# Mutating a minibinder against an archaeal cupin

The target is a cupin domain-containing protein from Archaea.

Target sequence: MEDVVVVRKGESKKTINLGAGPIRLLAKSETLEGMTVEIEPGKGIPKVYSHEGEEIRIVLEGEIEVEVSGKKYLLKQGDVMWQKSKLLHKIRNPGKKKAVYFSVDIPPSLEW

Starting binder: SSAEELKKELEGMSEEELEEKIDEVLDRLDELVDKAVDAIQNGDVDVDEIYEQLKEANEEFKIVFVVLMKKQEENGGGDDDDDDDDEAAQ

The predicted pose of the binder on its target:
């Protein structure tokens, strides 16, 4: 495991597209996982329910709507949201331009 | 285990088949989240059962996710390129 990793803008360690835009997996350690997620206008990615942990996200471009426990929060560029991962949540792009957010999950929630 | 059986089955699928599979799992997760929120708001006693279904669907998602990611990487193709020449720029 490397002690320092630099990922340049637009690059990733792994990329997957689930149909709504690329998910770029940037960094992973035993304790955390970082990624950027792009969401096309009007599309959503159901955030995978994570049973333990916490996550923090910041909107880099556009806007996202995050529904947590049935309540909707609109996050615009620069807004930050922290939540316990066990709270039910979904993320979508309600806008007309692509949305991009950076997220850190603690502990890691995806296998890659 | 059933997780290994599922992974083995998924590894035999094409990228298109895996894309259909991931869509199914994501739709199920979306529906289960809505169902759980409704049950919590209505005080429904079945919330625990819905959470178990969510846990199961989430484990399935994780398996499909990693297999699909490997398939997209192996095929290399899907994103290469589009390119370039952007005709909408005229």
């Amino acid at each position: 495991m490397e002690d320092v990793v630099v990922v340049r803008k637009g690059e990733s360690k792994k990329t997957i597209n689930l149909g709504a835009g690329p998910i770029r997996l940037l960094a992973k350690s035993e304790t955390l996982e970082g990624m950027t997620v792009e969401i096309e206008p009007g599309k959503g990615i159901p955030k995978v329910y994570s049973h333990e942990g916490e996550e923090i996200r910041i909107v880099l471009e556009g806007e996202i709507e995050v529904e947590v426990s049935g309540k909707k929060y609109l996050l615009k560029q620069g807004d930050v949201m922290w939540q316990k991962s066990k709270l039910l949540h979904k993320i979508r792009n309600p806008g007309k331009k692509k949305a991009v957010y950076f997220s850190v999950d603690i502990p890691p929630s995806l296998e890659w | 285990s059933s997780a290994e059986e599922l992974k083995k089955e998924l590894e035999g699928m094409s990228e298109e088949e895996l894309e259909e599979k991931i869509d199914e799992v994501l739709d199920r997760l979306d529906e289960l989240v809505d169902k759980a929120v409704d049950a919590i708001q209505n005080g429904d006693v079945d919330v625990d059962e819905i959470y178990e279904q969510l846990k199961e669907a989430n484990e399935e998602f994780k398996i499909v996710f990693v297999v699909l990611m490997k398939k997209q990487e192996e095929n290399g193709g899907g994103d290469d390129d589009d390119d370039d020449d952007d005709e909408a720029a005229q």

All structures and binding outcomes here are computed predictions, with no experiments behind them.

## Helix 2 and target K90

The first candidate carries D23→Y/D30→Q/A36→I/V37→H. Binder D30 packs against target P46 and holds target K90 through a salt bridge and a backbone hydrogen bond. Binder V37 rests on target S69 and G70, while D23 and A36 only graze the target. This is likely a poorer binder than the starting design, which remains the template for further mutations. The pose shifts: Y23 hydrogen-bonds to the backbone of target L18, but Q30 trades K90 for target K47, and I36 and H37 find no steady partner. Losing the K90 salt bridge is one plausible cause.

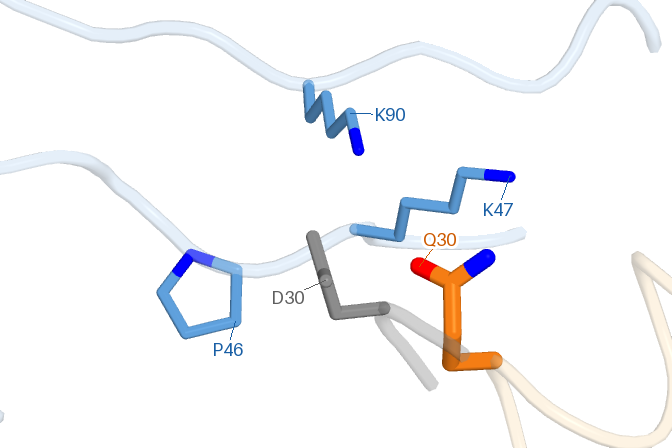
Binder D30→Q near target P46, K47 and K90, with the old side chain gray, the new one orange and target residues blue. Only one of the repeated predictions is pictured each time, with dashes for its possible hydrogen bonds; the text follows the consensus of the predictions, so the two can differ.

Next comes V33→I, at a valine that packs against target L88 and K90. With this mutation, predicted binding goes up, and the candidate becomes the template. I33 keeps both partners, and binder L29 now reaches target P46. The extra methyl group probably fills the space beside the leucine and the nonpolar stem of the lysine more snugly.

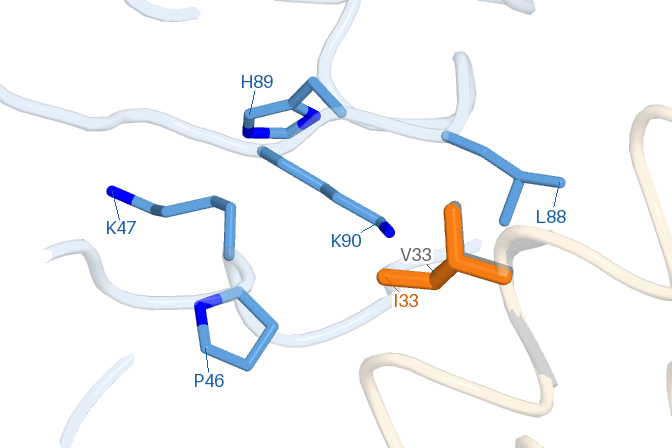
Binder V33→I among target P46, K47, L88, H89 and K90.

In L29→G/D48→P/Y51→F/D81→T, binder L29 starts on target P46 and Y51 on target Y49 and L88; neither aspartate has a steady contact. Computationally, this candidate binds far less well than the template. G29 loses its contact, F51 keeps only L88, and binder D30 loses its hydrogen bond to target K90. Glycine and proline both tend to destabilize helices, so the damage may lie partly in the binder's own fold.

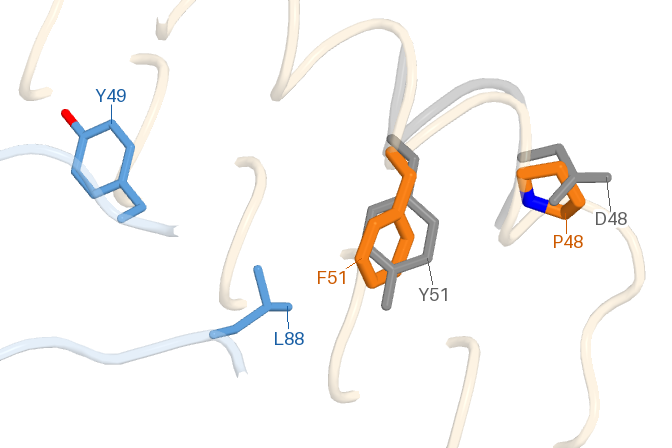
Binder Y51→F and D48→P, shown with target Y49 and L88.

I33→L swaps the isoleucine on target L88 and K90 for its isomer. The predicted outcome is a loss of affinity. L33 touches only L88, and binder D30 loses both its packing on target P46 and its hydrogen bond to K90. Since the two side chains are the same size, shape probably matters: isoleucine branches nearer the backbone and seems to fit against K90 better.

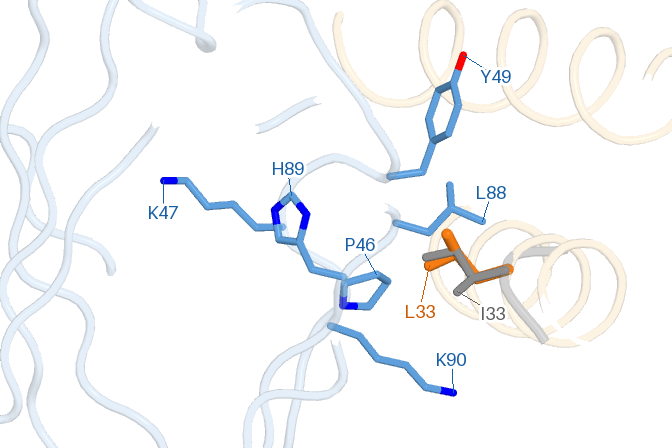
Binder I33→L, with target P46, K47, Y49, L88 and K90 around it.

## Helix 3 and the surface around target I16 and L18

L54→Y/F61→L/L68→I/D79→Y alters a loop residue with no steady contact, along with hydrophobic contacts on helix 3: binder L54 on target Y49, F61 on target L18 and V48, and L68 on target I16. Relative to the template, it greatly weakens the predicted association. No reliable pose emerges, so there are no new contacts to interpret. Reshaping so much of the packing face at once may spoil the fit.

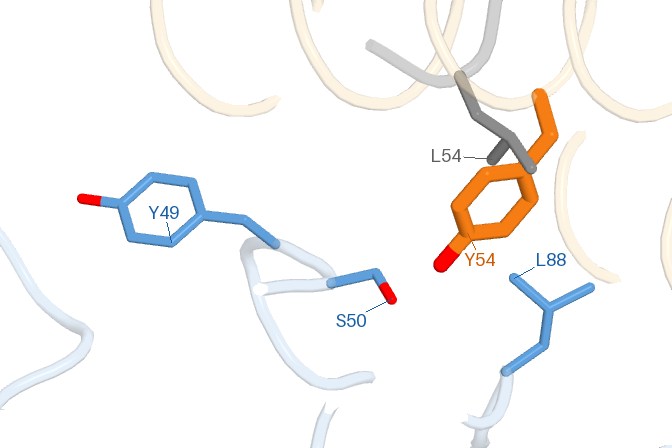
Binder L54→Y beside target Y49, S50 and L88.

The next candidate is V66→I/E73→L/D79→P/D82→A. Binder V66 packs on target E111, E73 forms a salt bridge with target K14, and the loop aspartates have no steady partners. It is likely a much poorer binder than the template. I66 stays on E111, but L73 loses K14, and binder L26 and D30 slip off target L18 and P46, respectively. The missing charge pair probably contributes, though it need not explain the whole drop.

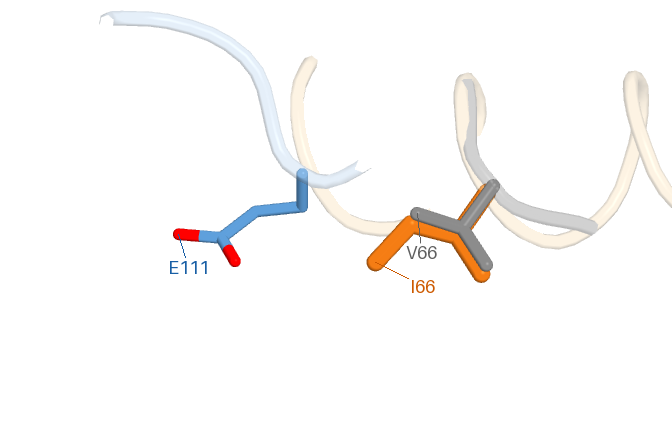
Binder V66→I next to target E111.

E19→M/L26→M/I40→E/M69→L changes binder L26, which lies against target L18 and P46, and M69, which lies against target K14, I16 and W112. E19 and I40 make no steady contact. With these mutations, modelled binding goes up, and the candidate becomes the template, carrying them forward with I33. M19 now packs on target L18, M26 and L69 keep their predecessors' partners, and E40 stays clear. Binder F61 also gains target P46, while L29 and D30 lose it. More nonpolar cover for L18 is an appealing explanation, but no mutation here is tested alone.

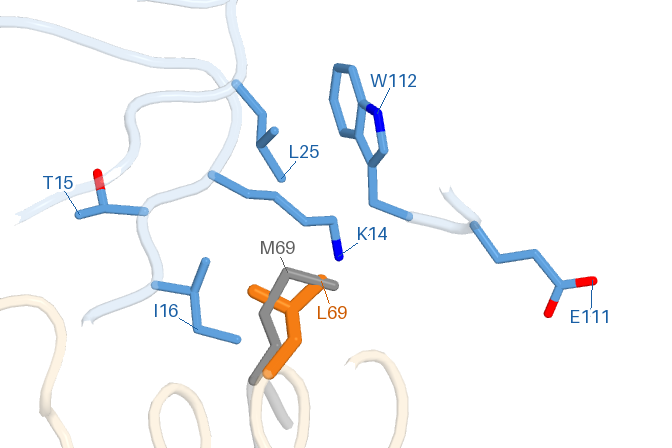
Binder M69→L among target K14, T15, I16, L25, E111 and W112.

Before D30→N/Q41→N/L68→Y/E73→W, binder D30 and E73 form salt bridges with target K90 and K14, L68 packs on target I16, and Q41 brushes target S69. In the computation, the candidate compares very unfavorably with the template. N30 keeps the backbone hydrogen bond to K90, but neither neutral replacement can form a salt bridge. Y68 spreads onto target L18, and binder Q72 loses its hydrogen bond to the backbone of target N17. The lost polar interactions plausibly outweigh the added packing.

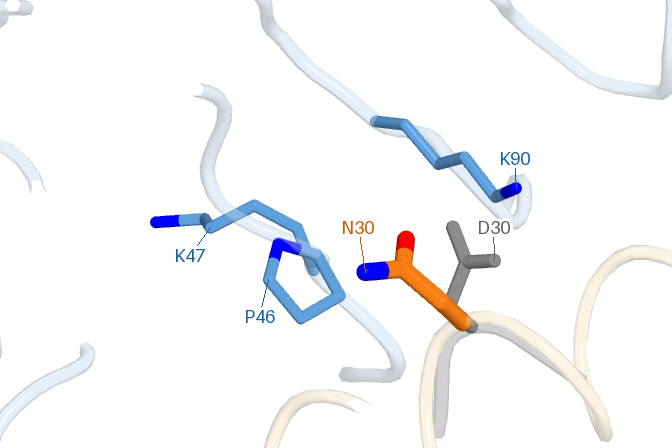
Binder D30→N near target P46, K47 and K90.

Q41→H/L68→V/Q72→V/E73→D revisits binder Q41, L68 and E73, with their contacts to target S69, I16 and K14, and adds Q72, the partner of the target N17 backbone. The prediction is a large loss of affinity. The pose shifts, V68 touches target I16 and L18, and V72 only skims target T15. D73 still pairs with K14, so that bridge alone is not enough. Valine's side chain cannot hydrogen-bond and is a modest helix former, and either shortcoming could matter.

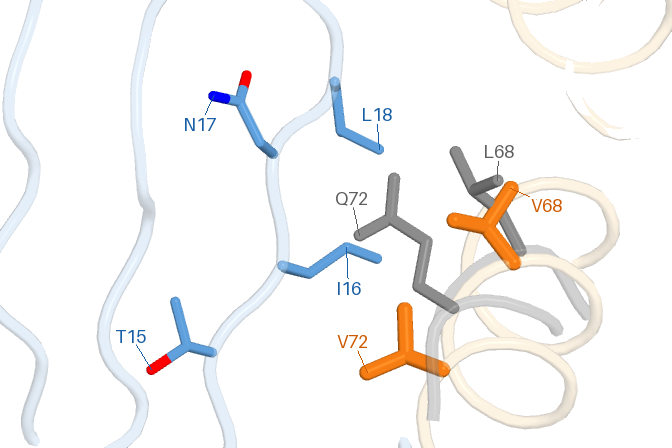
Binder L68→V and Q72→V along target T15, I16, N17 and L18.

In D34→E/L54→N/L68→F/G78→A, binder D34 starts out paired with target K90, although close to the like charge of target E67. Binder L54 packs on target L88, L68 on target I16, and G78 has no steady contact. Together the mutations sharply weaken the modelled association. The pose moves, E34 finds no partner, and binder D30 loses its packing and hydrogen bond with K90. N54 stays on L88, while F68 extends to target L18. Disruption around K90 is a possible cause, but the phenylalanine could also be responsible.

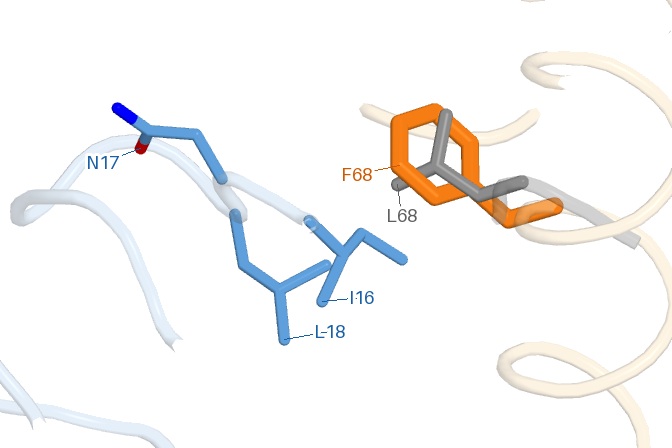
Binder L68→F beside target I16, N17 and L18.

## Along helix 3, from target H51 to W112

K55→S shortens a binder lysine that only just reaches target H51. The candidate is likely on par with the template, which is kept. S55 has no steady contact, suggesting that the lysine contributes little at this edge.

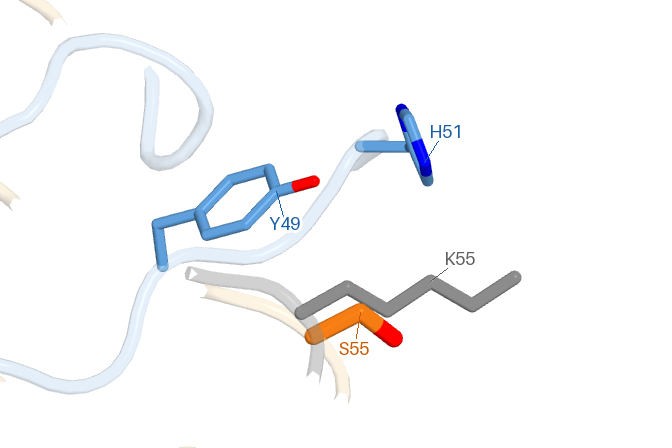
Binder K55→S near target Y49 and H51.

L29→M/N58→R/K62→R/L69→F puts larger side chains at each site. Binder L29 packs on target K47, N58 hydrogen-bonds to the backbone of target Y49, K62 grazes target S109, and L69 sits on target K14, I16 and W112. With this set, expected binding goes down. R58 keeps the hydrogen bond, R62 gains a salt bridge with target E111, and F69 retains the leucine's partners. However, M29 loses contact, binder V66 leaves E111, and binder E73 no longer forms its salt bridge with K14. The bulkier F69 may disturb that pair, although the other mutations prevent a firm assignment.

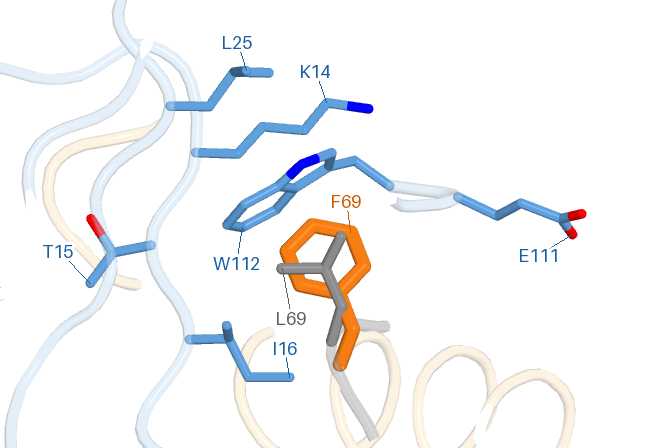
Binder L69→F among target K14, T15, I16, L25, E111 and W112.

L68→F now appears alone, replacing the leucine on target I16. Computationally, it binds far less favorably than the template. F68 adds target L18, but binder Q72 and D30 lose their backbone hydrogen bonds to target N17 and K90. This mutation could therefore account for the drop in the earlier candidate containing it. Isoleucine, tyrosine and the smaller valine also appear here only in candidates predicted to be much weaker, although always with other mutations. Leucine's particular shape may be what seats the helix well.

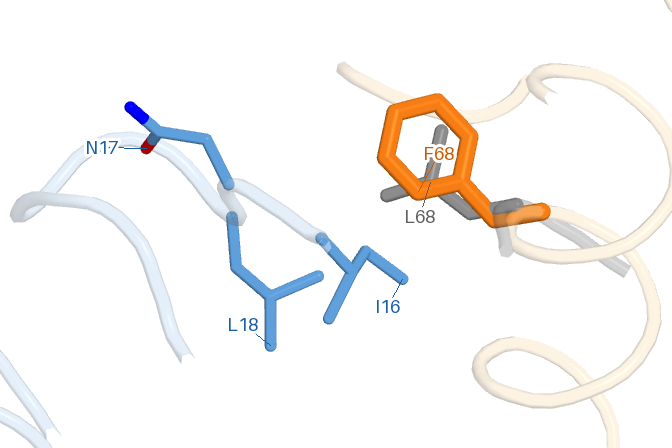
Binder L68→F on its own, with target I16, N17 and L18.

## Around target L88 and the interface rim

M26→L/I33→V/E73→R/D80→G restores two starting residues and reverses a charge. Binder M26 covers target L18 and P46, I33 meets target K47, L88 and K90, E73 pairs with target K14, and D80 brushes target T15 and R24. The predicted result is a loss of affinity. L26 keeps the same partners, V33 retains only K90, and R73 places a positive charge beside K14. Repulsion there and thinner packing at position 33 both fit the earlier results.

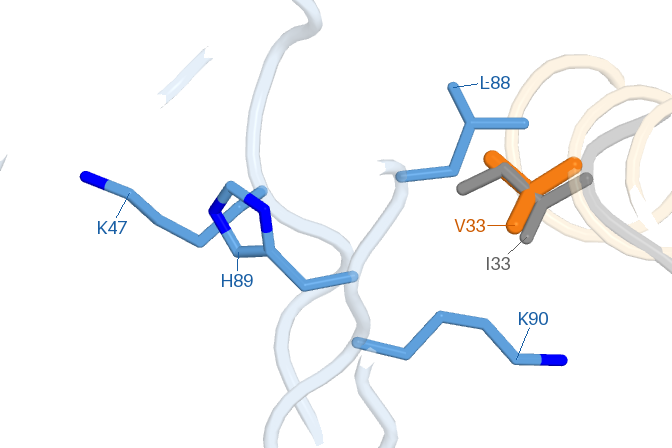
Binder I33→V near target K47, L88, H89 and K90.

Y51→F removes the hydroxyl from the binder ring resting on target L88. Relative to the template, it leaves the predicted association about the same and is not adopted. F51 still packs on L88, so the hydroxyl seems dispensable. The large drop in the earlier candidate containing this mutation probably comes from its companions.

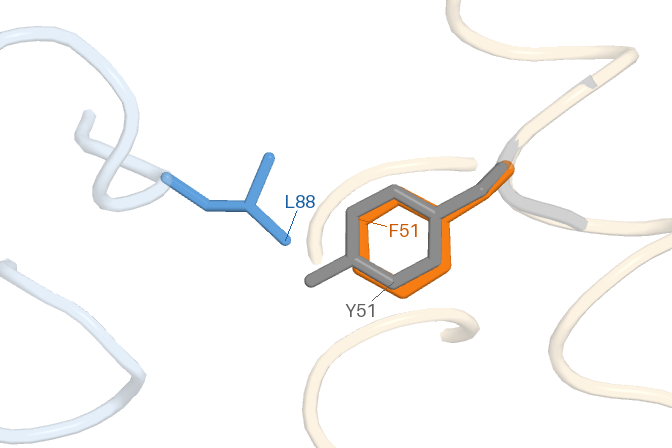
Binder Y51→F against target L88.

K7→R changes a residue on binder helix 1 that has no steady target contact. The candidate is likely level with the template, which again stays. R7 forms a salt bridge with target E111, while binder N58 and F61 lose some packing. An exposed charge pair may bring little net benefit because water already solvates both partners well.

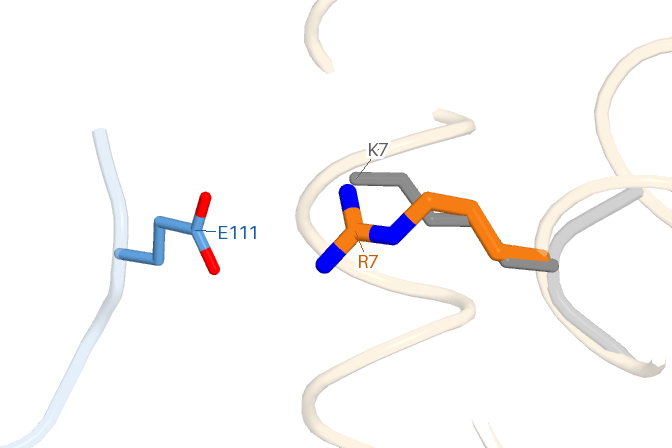
Binder K7→R with target E111.

N58→E replaces the binder asparagine that packs on target Y49 and hydrogen-bonds to its backbone. With this mutation, predicted binding stays put, and the template is unchanged. E58 keeps the packing without the hydrogen bond, which suggests that this bond is not essential.

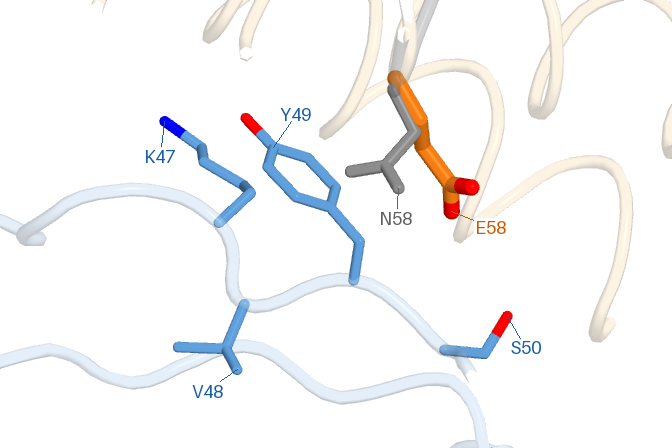
Binder N58→E alongside target K47, V48, Y49 and S50.

E73→L, tried alone, replaces the binder glutamate that both packs on target K14 and forms a salt bridge with it. In the computation, it binds less well than the template. L73 still packs on the lysine, so the loss most likely reflects the missing negative charge. The drop is smaller than when it accompanies mutations at binder positions 66, 79 and 82, implying that those add a cost.

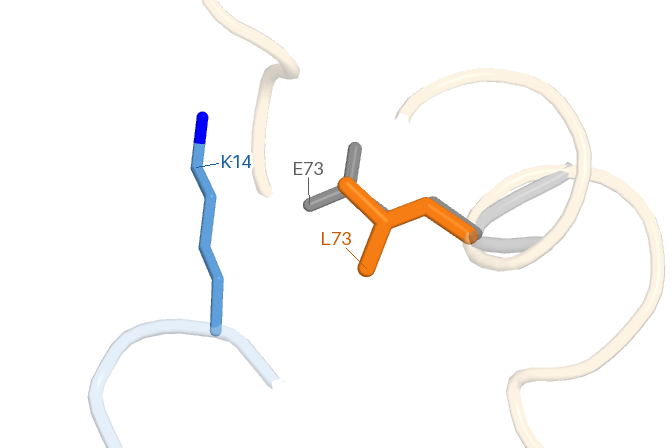
Binder E73→L beside target K14.

## The interface as a whole

The best design carries E19→M/L26→M/V33→I/I40→E/M69→L. It is predicted to bind far better than the starting design, with a confidently modelled interface.

Final binder: SSAEELKKELEGMSEEELMEKIDEVMDRLDELIDKAVDAEQNGDVDVDEIYEQLKEANEEFKIVFVVLLKKQEENGGGDDDDDDDDEAAQ

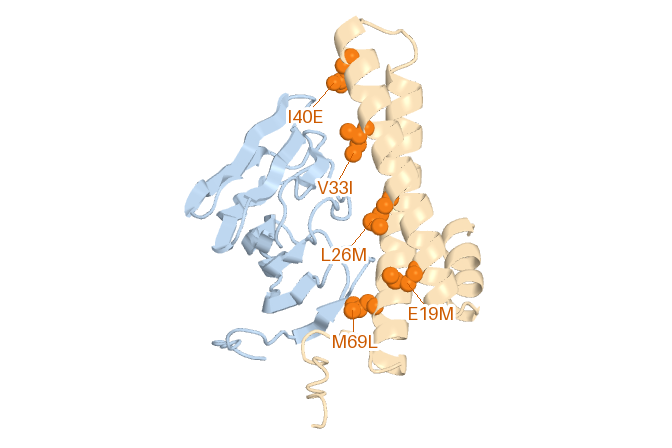
The final complex, with the target pale blue, the binder pale orange and side chains that differ from the start as orange spheres.

The predictions favor a close-fitting nonpolar face built from binder helices 2 and 3. Binder M19, M26, F61 and F65 gather around target L18, while L68 and L69 cover target I16. At binder position 33, isoleucine fits target L88 and K90 better than valine or leucine, and position 51 accepts either tyrosine or phenylalanine against L88.

They also favor acidic side chains facing the target's lysines: binder E73 at K14, which a single mutation supports, and binder D30 and D34 at K90, where the evidence comes from combined mutations. Binder Q72 is worth keeping for its hydrogen bond to the target N17 backbone, though it is never changed alone. Binder positions 7, 55 and 58 tolerate the substitutions tried.

The changes to avoid, by these predictions, are replacing binder L68, especially with an aromatic ring, removing or reversing the charge at position 73, and probably putting glycine or proline in the helices. An added contact is of little use if it displaces those that seat the binder.